Target, a CheW-like domain-containing protein from unclassified Betaproteobacteria (possibly one domain of it): MVRKTSLREFQQALAAKIADAGGETAPHARLGVQSGGRLWLIRLDEAGEVLPVPEITPVPLTRPWFIGMANIRGNLASVVDFAGFIGETATERAPGCRLVLFAESFRIHSGLVVERMMGLRNILQFSAEPEGADRPWIRATFRDNEARRWYELDVRALVSDDDFLQVGI

Starting binder, an 87-residue miniprotein: MRFRSEESDYYRMYIVEDDDYVRVRIELNEDVSENTLDRLEDWLVRLAGSETAINVNYDDEDNTVTLIIIIPVDEAEELRDILESEQ

The two are predicted to dock like this:
Amino acid sequence: MVRKTSLREFQQALAAKIADAGGETAPHARLGVQSGGRLWLIRLDEAGEVLPVPEITPVPLTRPWFIGMANIRGNLASVVDFAGFIGETATERAPGCRLVLFAESFRIHSGLVVERMMGLRNILQFSAEPEGADRPWIRATFRDNEARRWYELDVRALVSDDDFLQVGI
Amino acid sequence: MRFRSEESDYYRMYIVEDDDYVRVRIELNEDVSENTLDRLEDWLVRLAGSETAINVNYDDEDNTVTLIIIIPVDEAEELRDILESEQ
Repeated sequence: MVRKTSLREFQQALAAKIADAGGETAPHARLGVQSGGRLWLIRLDEAGEVLPVPEITPVPLTRPWFIGMANIRGNLASVVDFAGFIGETATERAPGCRLVLFAESFRIHSGLVVERMMGLRNILQFSAEPEGADRPWIRATFRDNEARRWYELDVRALVSDDDFLQVGI
Repeated sequence: MRFRSEESDYYRMYIVEDDDYVRVRIELNEDVSENTLDRLEDWLVRLAGSETAINVNYDDEDNTVTLIIIIPVDEAEELRDILESEQ
């Protein structure tokens, strides 16, 4: 049977109907993670897949926080220990660890190992703090209703950061 | 938190479950039926007015649609019912 509705038309119609229903595709949603003794927020449109940490092939002569390369559905991705990158104790491999890939829109096959996922967070329930971003790839800081501090990761700034790009020793 | 993946002739799905929420990535290819697309659309539109996150993209090169969805854990069972329904 020949299909009437193309997938392109489906995508366009769905996006329009979501907007008409008063929904937003992800303006206030953040993916929460724990890494390096801190709580982090990642914009939904900046995060890609979240996976168990796969087997990783080390790459010689790279920084300790550059864990290596992994095969993700036939594509190689570079894998960074985010805690190690920010200068904290390397992430201990445990069943709760996850690999968070960057969104495909960045055209970078890379991701961060984090200690634990902290679920979906709505930043409308948080209080923004005037100061607290101590790195160029921290977009903002927030406090939740339990006064815990959260750091919003700026993925575009991170993947362009000189320290992040300098994986060789 | 638990990871699993599922695959059929017309979709590939990756699921990460948390205590309260599920993050789902669904890749649909052109073999998906109109009935499945209609049910997915109705379900997602119903969820759009709640604390959910829905991202939908079309890839010209592969002729696929990718859905990235964060939903409460109790909504995830309906997704399986939709994907397992008759094509």

The site had two main parts. A target helix running from Leu7 to Ile18 lay against the binder's first helix and the edge of its sheet, while target strands bearing Val50, Leu51, Arg98 and Leu120 met the sheet's face. Nothing was measured: the structures were predicted, and changes in binding reflect how the model scored each variant's interface.

## Mutant 1: N55M and Y58E

With N55M and Y58E, predicted binding was reduced. Binder Tyr58 had rested on target Leu7, Arg8 and Gln11, whereas Asn55 had no lasting contact. The mutant could not be placed with confidence, so its contacts were unknown, but losing the broad aromatic surface was a plausible cause.

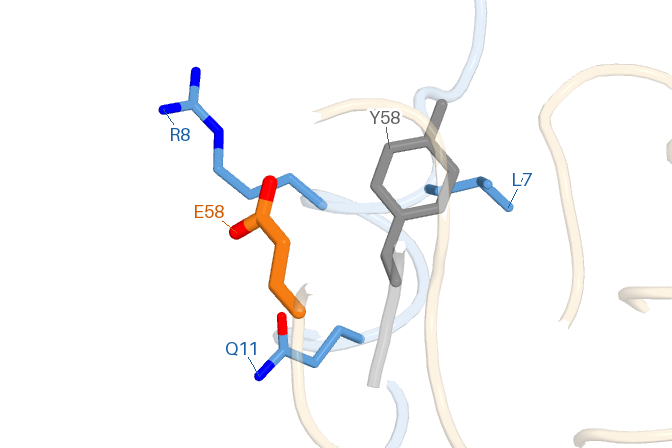
Y58E beside target Leu7, Arg8 and Gln11, with the old side chain gray, the new one orange and target residues blue. Dashes in these pictures mark polar contacts in a single prediction; the text counts only contacts that most of the models share.

## Mutant 2: E34N and Y58D

E34N with Y58D came out behind the starting design in the prediction. Binder Glu34 had formed a salt bridge with target Arg3 and a hydrogen bond with Thr5. The binding geometry was again uncertain, and an acid in place of Tyr58, common to both mutants, was the likelier culprit.

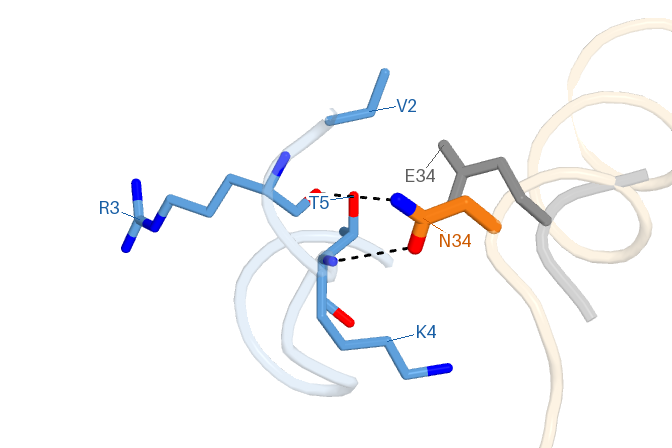
E34N with target Val2, Arg3, Lys4 and Thr5.

## Mutant 3: V16L and R23W

The mutant carrying V16L and R23W was far more likely to bind, by the model. Binder Val16 had touched only target Val50; the longer leucine also reached Leu51, Pro52 and Arg98. Binder Arg23 had hydrogen-bonded to the target backbone at Ala47 and Gly48, whereas tryptophan lay against Leu31, Val50 and Met117. Binder Asp18 also gained a salt bridge to target Arg98.

Better coverage of this nonpolar patch probably helped, though the two contributions could not be separated. This became the running best.

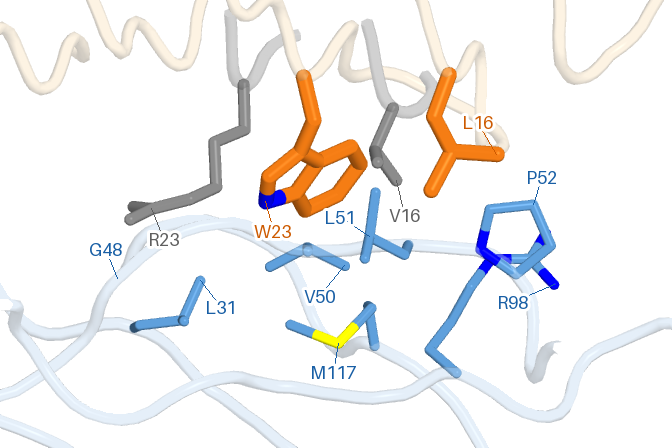
R23W and V16L among target Leu31, Val50, Leu51, Pro52, Arg98 and Met117.

## Mutant 4: D18F and A48I

D18F and A48I together were far inferior to the running best by the score. Binder Phe18 traded the salt bridge to target Arg98 for contact with Met117 and Gly119. Binder Ile48 kept target Ile18 but lost Ala21, and Leu16 withdrew from target Leu51 and Pro52. The added bulk may have disturbed an already close fit.

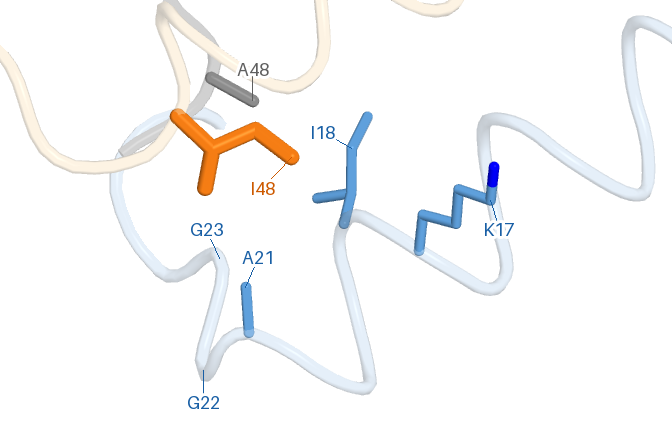
A48I near target Lys17, Ile18, Ala21 and Gly22.

## Mutant 5: W23H and D60Y

Predicted binding was greatly improved by W23H and D60Y. Binder His23 retained only target Val50 of the tryptophan's partners, and Tyr60 lay against target Arg8, replacing the aspartate's salt bridge. An aromatic ring can cover an arginine's long side chain, and histidine may have fitted more easily than tryptophan, but the contacts alone did not explain so large a gain. Both mutations joined Leu16 in the running best.

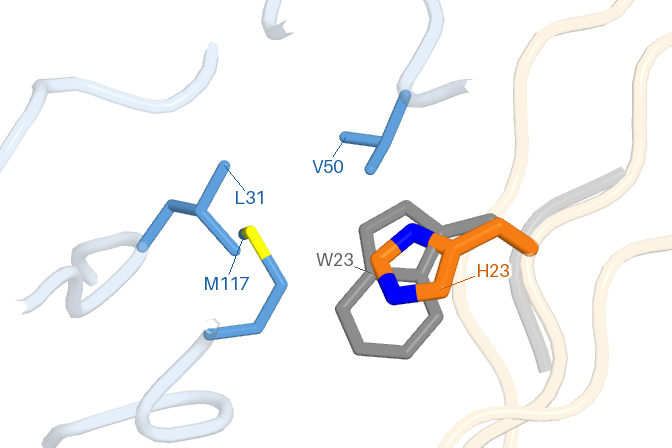
W23H with target Leu31, Val50 and Met117.

## Mutant 6: F3Y and I54V

F3Y and I54V left predicted binding essentially unchanged. Binder Tyr3 stayed on target Pro52 but lost the phenylalanine's contact with Leu51, and the shorter Val54 still reached target Ile18. These conservative mutations appeared tolerable, but neither was kept.

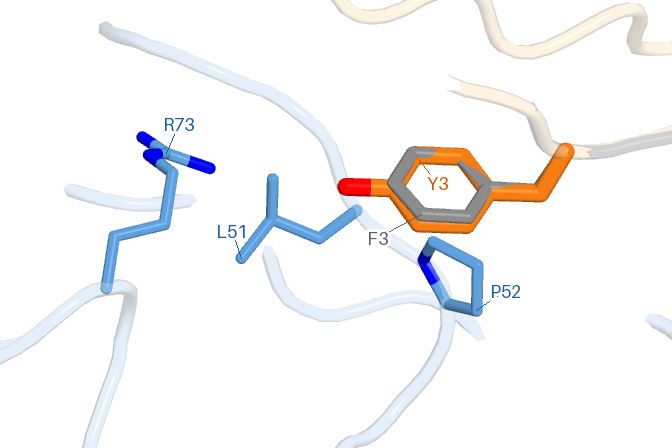
F3Y near target Leu51, Pro52 and Arg73.

## Mutant 7: D20E and I54V

The combination of D20E and I54V came out level with the running best in the prediction. Neither acid at binder position 20 engaged the target consistently, and valine again preserved the contact with target Ile18, suggesting that isoleucine's extra carbon mattered little.

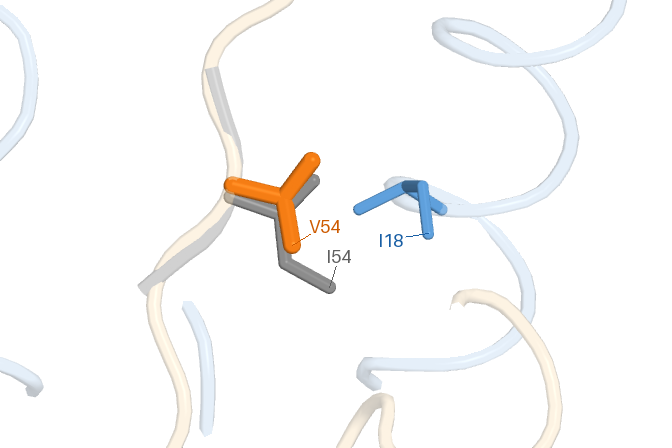
I54V beside target Ile18.

## Mutant 8: E34Q and I54V

By the model, E34Q with I54V was about as likely to bind as the running best. Binder Glu34 had touched target Arg3 and hydrogen-bonded to Lys4 and Thr5; glutamine kept the bonds to Thr5 and leaned on Lys4. Binder Val54 this time lost target Ile18. Neither that contact nor the charge at position 34 seemed essential.

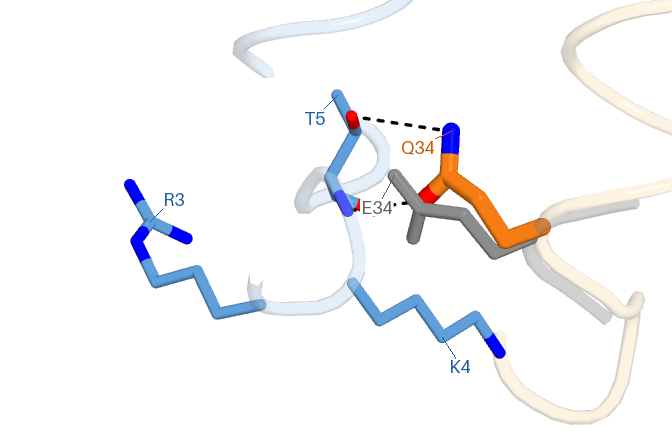
E34Q with target Arg3, Lys4 and Thr5.

## Mutant 9: E34K and V65N

E34K and V65N sharply reduced predicted binding. Binder Lys34 lost the glutamate's hydrogen bonds and only grazed target Val2. Binder Val65 had contacted target Leu7 and Phe10, but asparagine retained Leu7 alone, and Val56 lost its backbone hydrogen bond to target Gln11. Either a positive charge near the target's Arg3 and Lys4 or an amide on its nonpolar helix face could have been responsible.

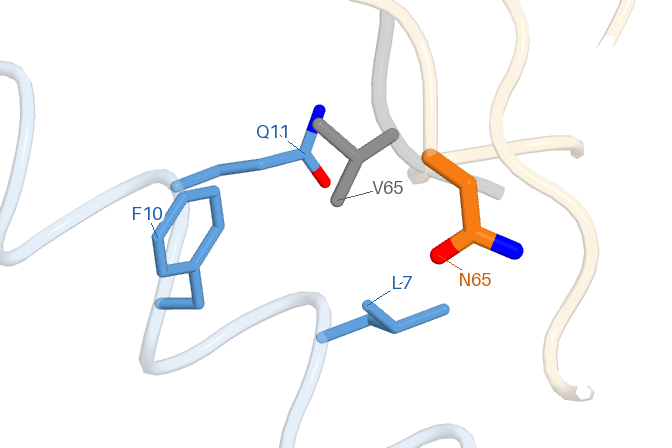
V65N with target Leu7, Phe10 and Gln11.

## Mutant 10: A53G and N57I

The A53G and N57I mutant was neither superior nor inferior by the score. Glycine gave up most of binder Ala53's contact with target Leu44 and Leu120, while Ile57 settled against target Glu104, which asparagine had only brushed. The effects may have been small or may have cancelled.

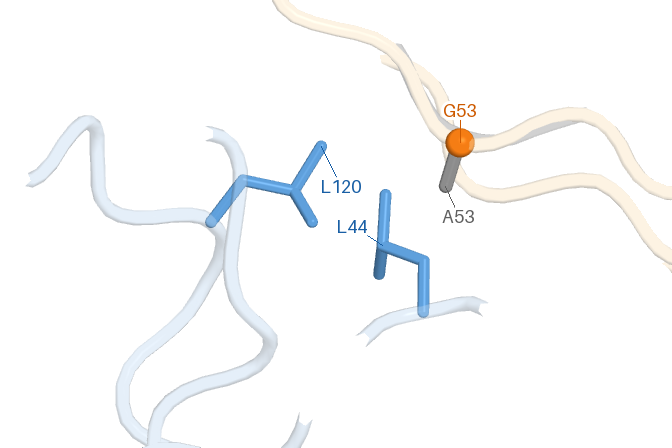
A53G beside target Leu44 and Leu120.

## Mutant 11: I68F and I70S

I68F with I70S fell far behind in the prediction. Binder Ile70 had rested on target Leu120, but serine merely skimmed Ala29. Binder Phe68 met target Leu44 and Asp45, where isoleucine had made only marginal contacts around Glu49. The binder shifted, and its Phe3 lost target Pro52. Removing one nonpolar support while enlarging its neighbour probably unseated the sheet.

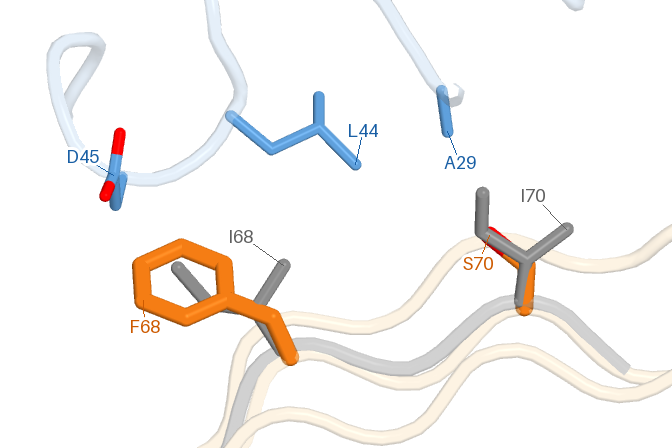
I68F and I70S with target Ala29, Leu44 and Asp45, the old binder laid onto the new pose.

## Mutant 12: D19E and N63Q

Predicted binding held steady with D19E and N63Q. Each lengthened a side chain without changing its chemistry: binder Glu19 kept the salt bridge to target Arg116, and Gln63, like asparagine, scarcely reached target Leu7. The running best was retained.

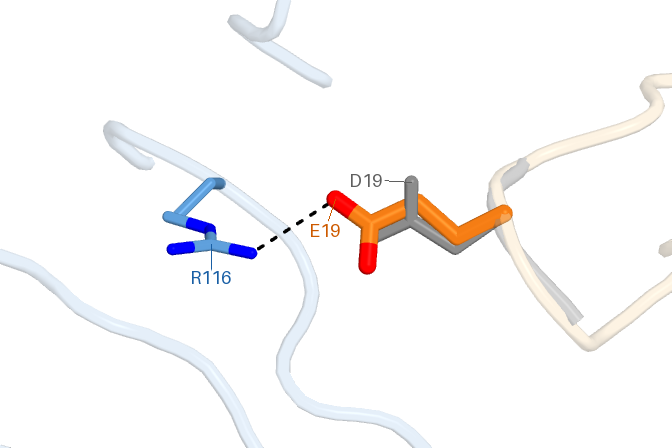
D19E beside target Arg116.

## Mutant 13: N57S and I70E

N57S and I70E made the binder much less likely to bind, by the model. Binder position 57 remained marginal, but Glu70 abandoned target Leu120 for Ala29. The binder moved, pulling its Phe3 off target Leu51 and Pro52. A carboxylate is a poor partner for leucine, so position 70 was the stronger suspect.

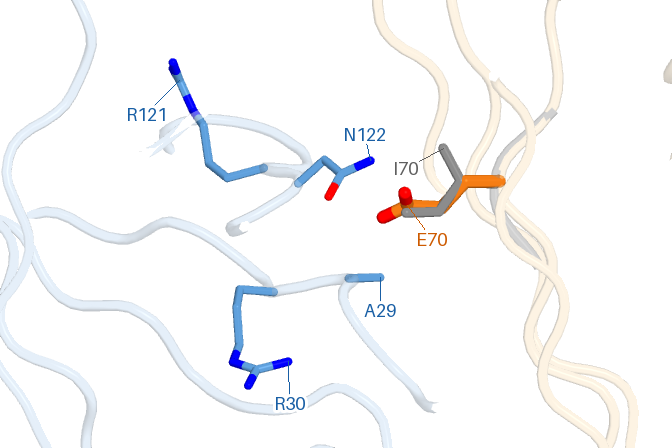
I70E with target Ala29, Arg30, Arg121 and Asn122, the old binder laid onto the new pose.

## Mutant 14: V65I and I70A

V65I paired with I70A was markedly inferior by the score. Binder Ile65 kept target Leu7 and Phe10 and added Gln11, but Ala70 hardly reached target Leu120, which binder Ala53 also lost. Alongside the serine and glutamate results, this suggested that position 70 needed both size and nonpolar character, although it was never mutated alone.

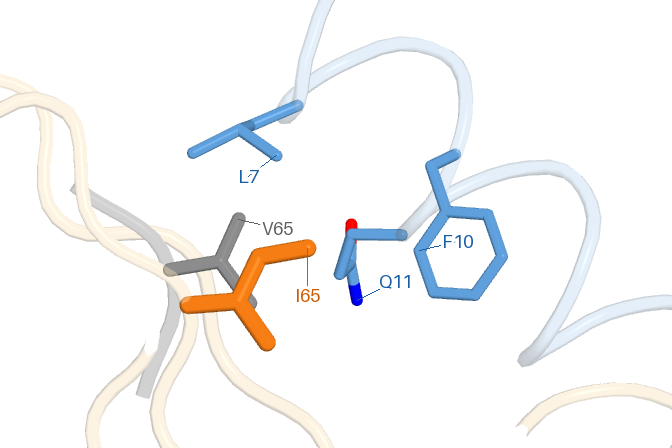
V65I with target Leu7, Phe10 and Gln11.

## Mutant 15: G49L and V56I

With G49L and V56I, predicted binding dropped steeply. Binder Gly49 had just skirted target Ala21, Gly22 and Thr25; leucine pressed on Ala21, which binder Ala48 then lost. Binder Ile56 kept its contacts with target Gln11 and Leu14 but lost Ala15. Leucine may have crowded the end of the target helix or strained the binder loop, though Ile56 could also have contributed.

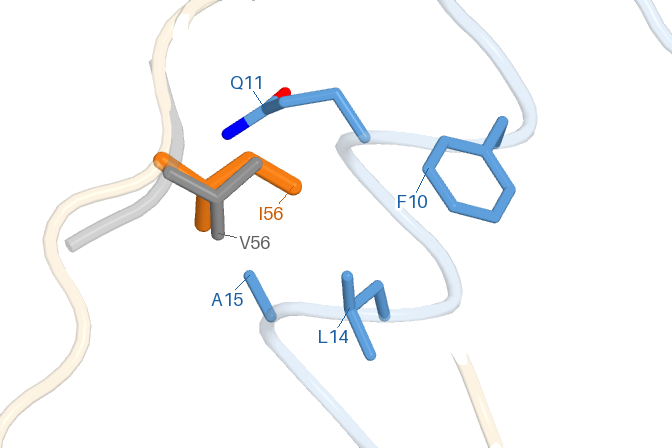
V56I with target Phe10, Gln11, Leu14 and Ala15.

## Mutant 16: Y21P and L44T

Y21P with L44T came out behind in the prediction. Binder Tyr21 had covered target Gly119 and Leu120, whereas proline reached only Gly119. Binder Thr44 kept the leucine's contact with target Leu14 and added Ile18. Proline, which lacks a backbone NH, may also have distorted the strand; nearby, Asp19 replaced Asp18 as the partner of target Arg98.

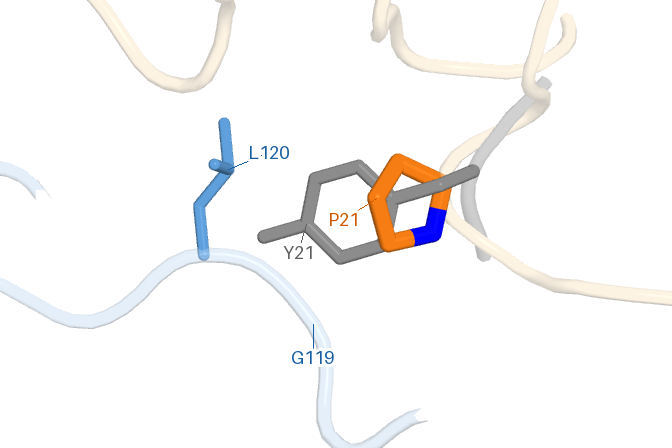
Y21P beside target Gly119 and Leu120.

## Mutant 17: E34T and V56H

E34T and V56H made no appreciable difference to predicted binding. Binder Thr34 lost all the glutamate's stable contacts, implying that they were dispensable here. Binder His56 still touched target Leu14 and Ala15 and hydrogen-bonded to Gln11, in place of valine's backbone bond. Position 56 could therefore accept a larger residue, which argued against size alone explaining the V56I result.

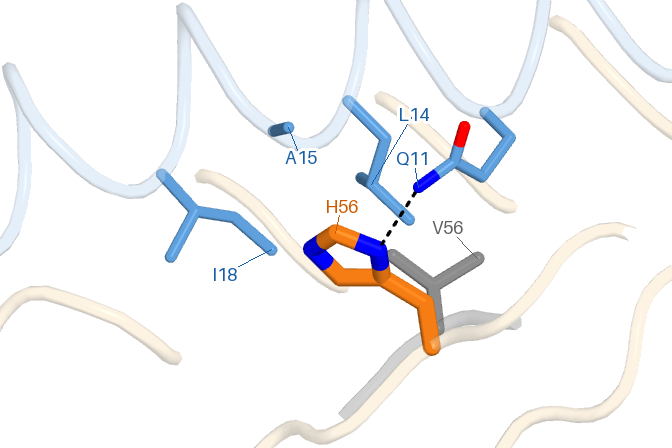
V56H with target Gln11, Leu14, Ala15 and Ile18.

## Mutant 18: L44H and Y58M

By the model, the L44H and Y58M mutant was far less likely to bind. Binder His44 remained against target Leu14, bringing a polar ring to a nonpolar surface. The binder shifted, and its Met58 lay on target Gln11, Leu14 and Ala15, without the tyrosine's contacts to Leu7 and Arg8. Either mutation could have loosened the grip on the helix.

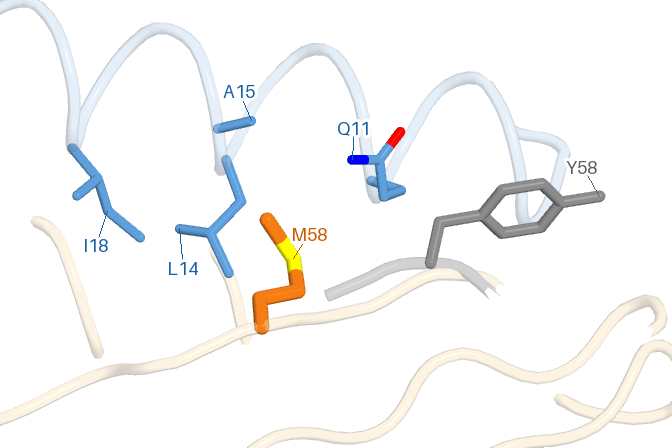
Y58M with target Gln11, Leu14, Ala15 and Ile18, the old binder laid onto the new pose.

## What the target favored

The best design overall was mutant 5, which differed from the start by V16L, R23H and D60Y. It had a confidently modelled interface and was far superior by the score.

Final binder: MRFRSEESDYYRMYILEDDDYVHVRIELNEDVSENTLDRLEDWLVRLAGSETAINVNYDYEDNTVTLIIIIPVDEAEELRDILESEQ

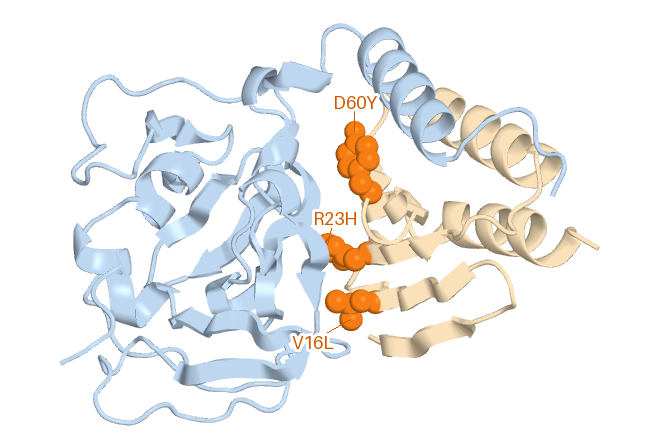
The whole final complex, target pale blue and binder pale orange, with side chains that differ from the start as orange spheres.

Because mutations came in pairs, single-position preferences remained inferences. Along the target helix, the predictions favored nonpolar binder residues at 44 and 65, against target Leu14, Leu7 and Phe10, and aromatic rings at 58 and 60, beside target Arg8. On the target strands they favored binder Leu16 and His23 over Val50, Tyr21 and a bulky aliphatic residue at 70 against Leu120, and acids at 18 and 19 facing Arg98 and Arg116.

Binder position 54 tolerated valine, and position 34 accepted glutamine or threonine. Predicted binding was reduced in mutants that enlarged the small loop residues at 48 or 49, put lysine at 34 or proline at 21, made 44 or 65 polar, removed Tyr58, or placed a small or charged side chain at 70.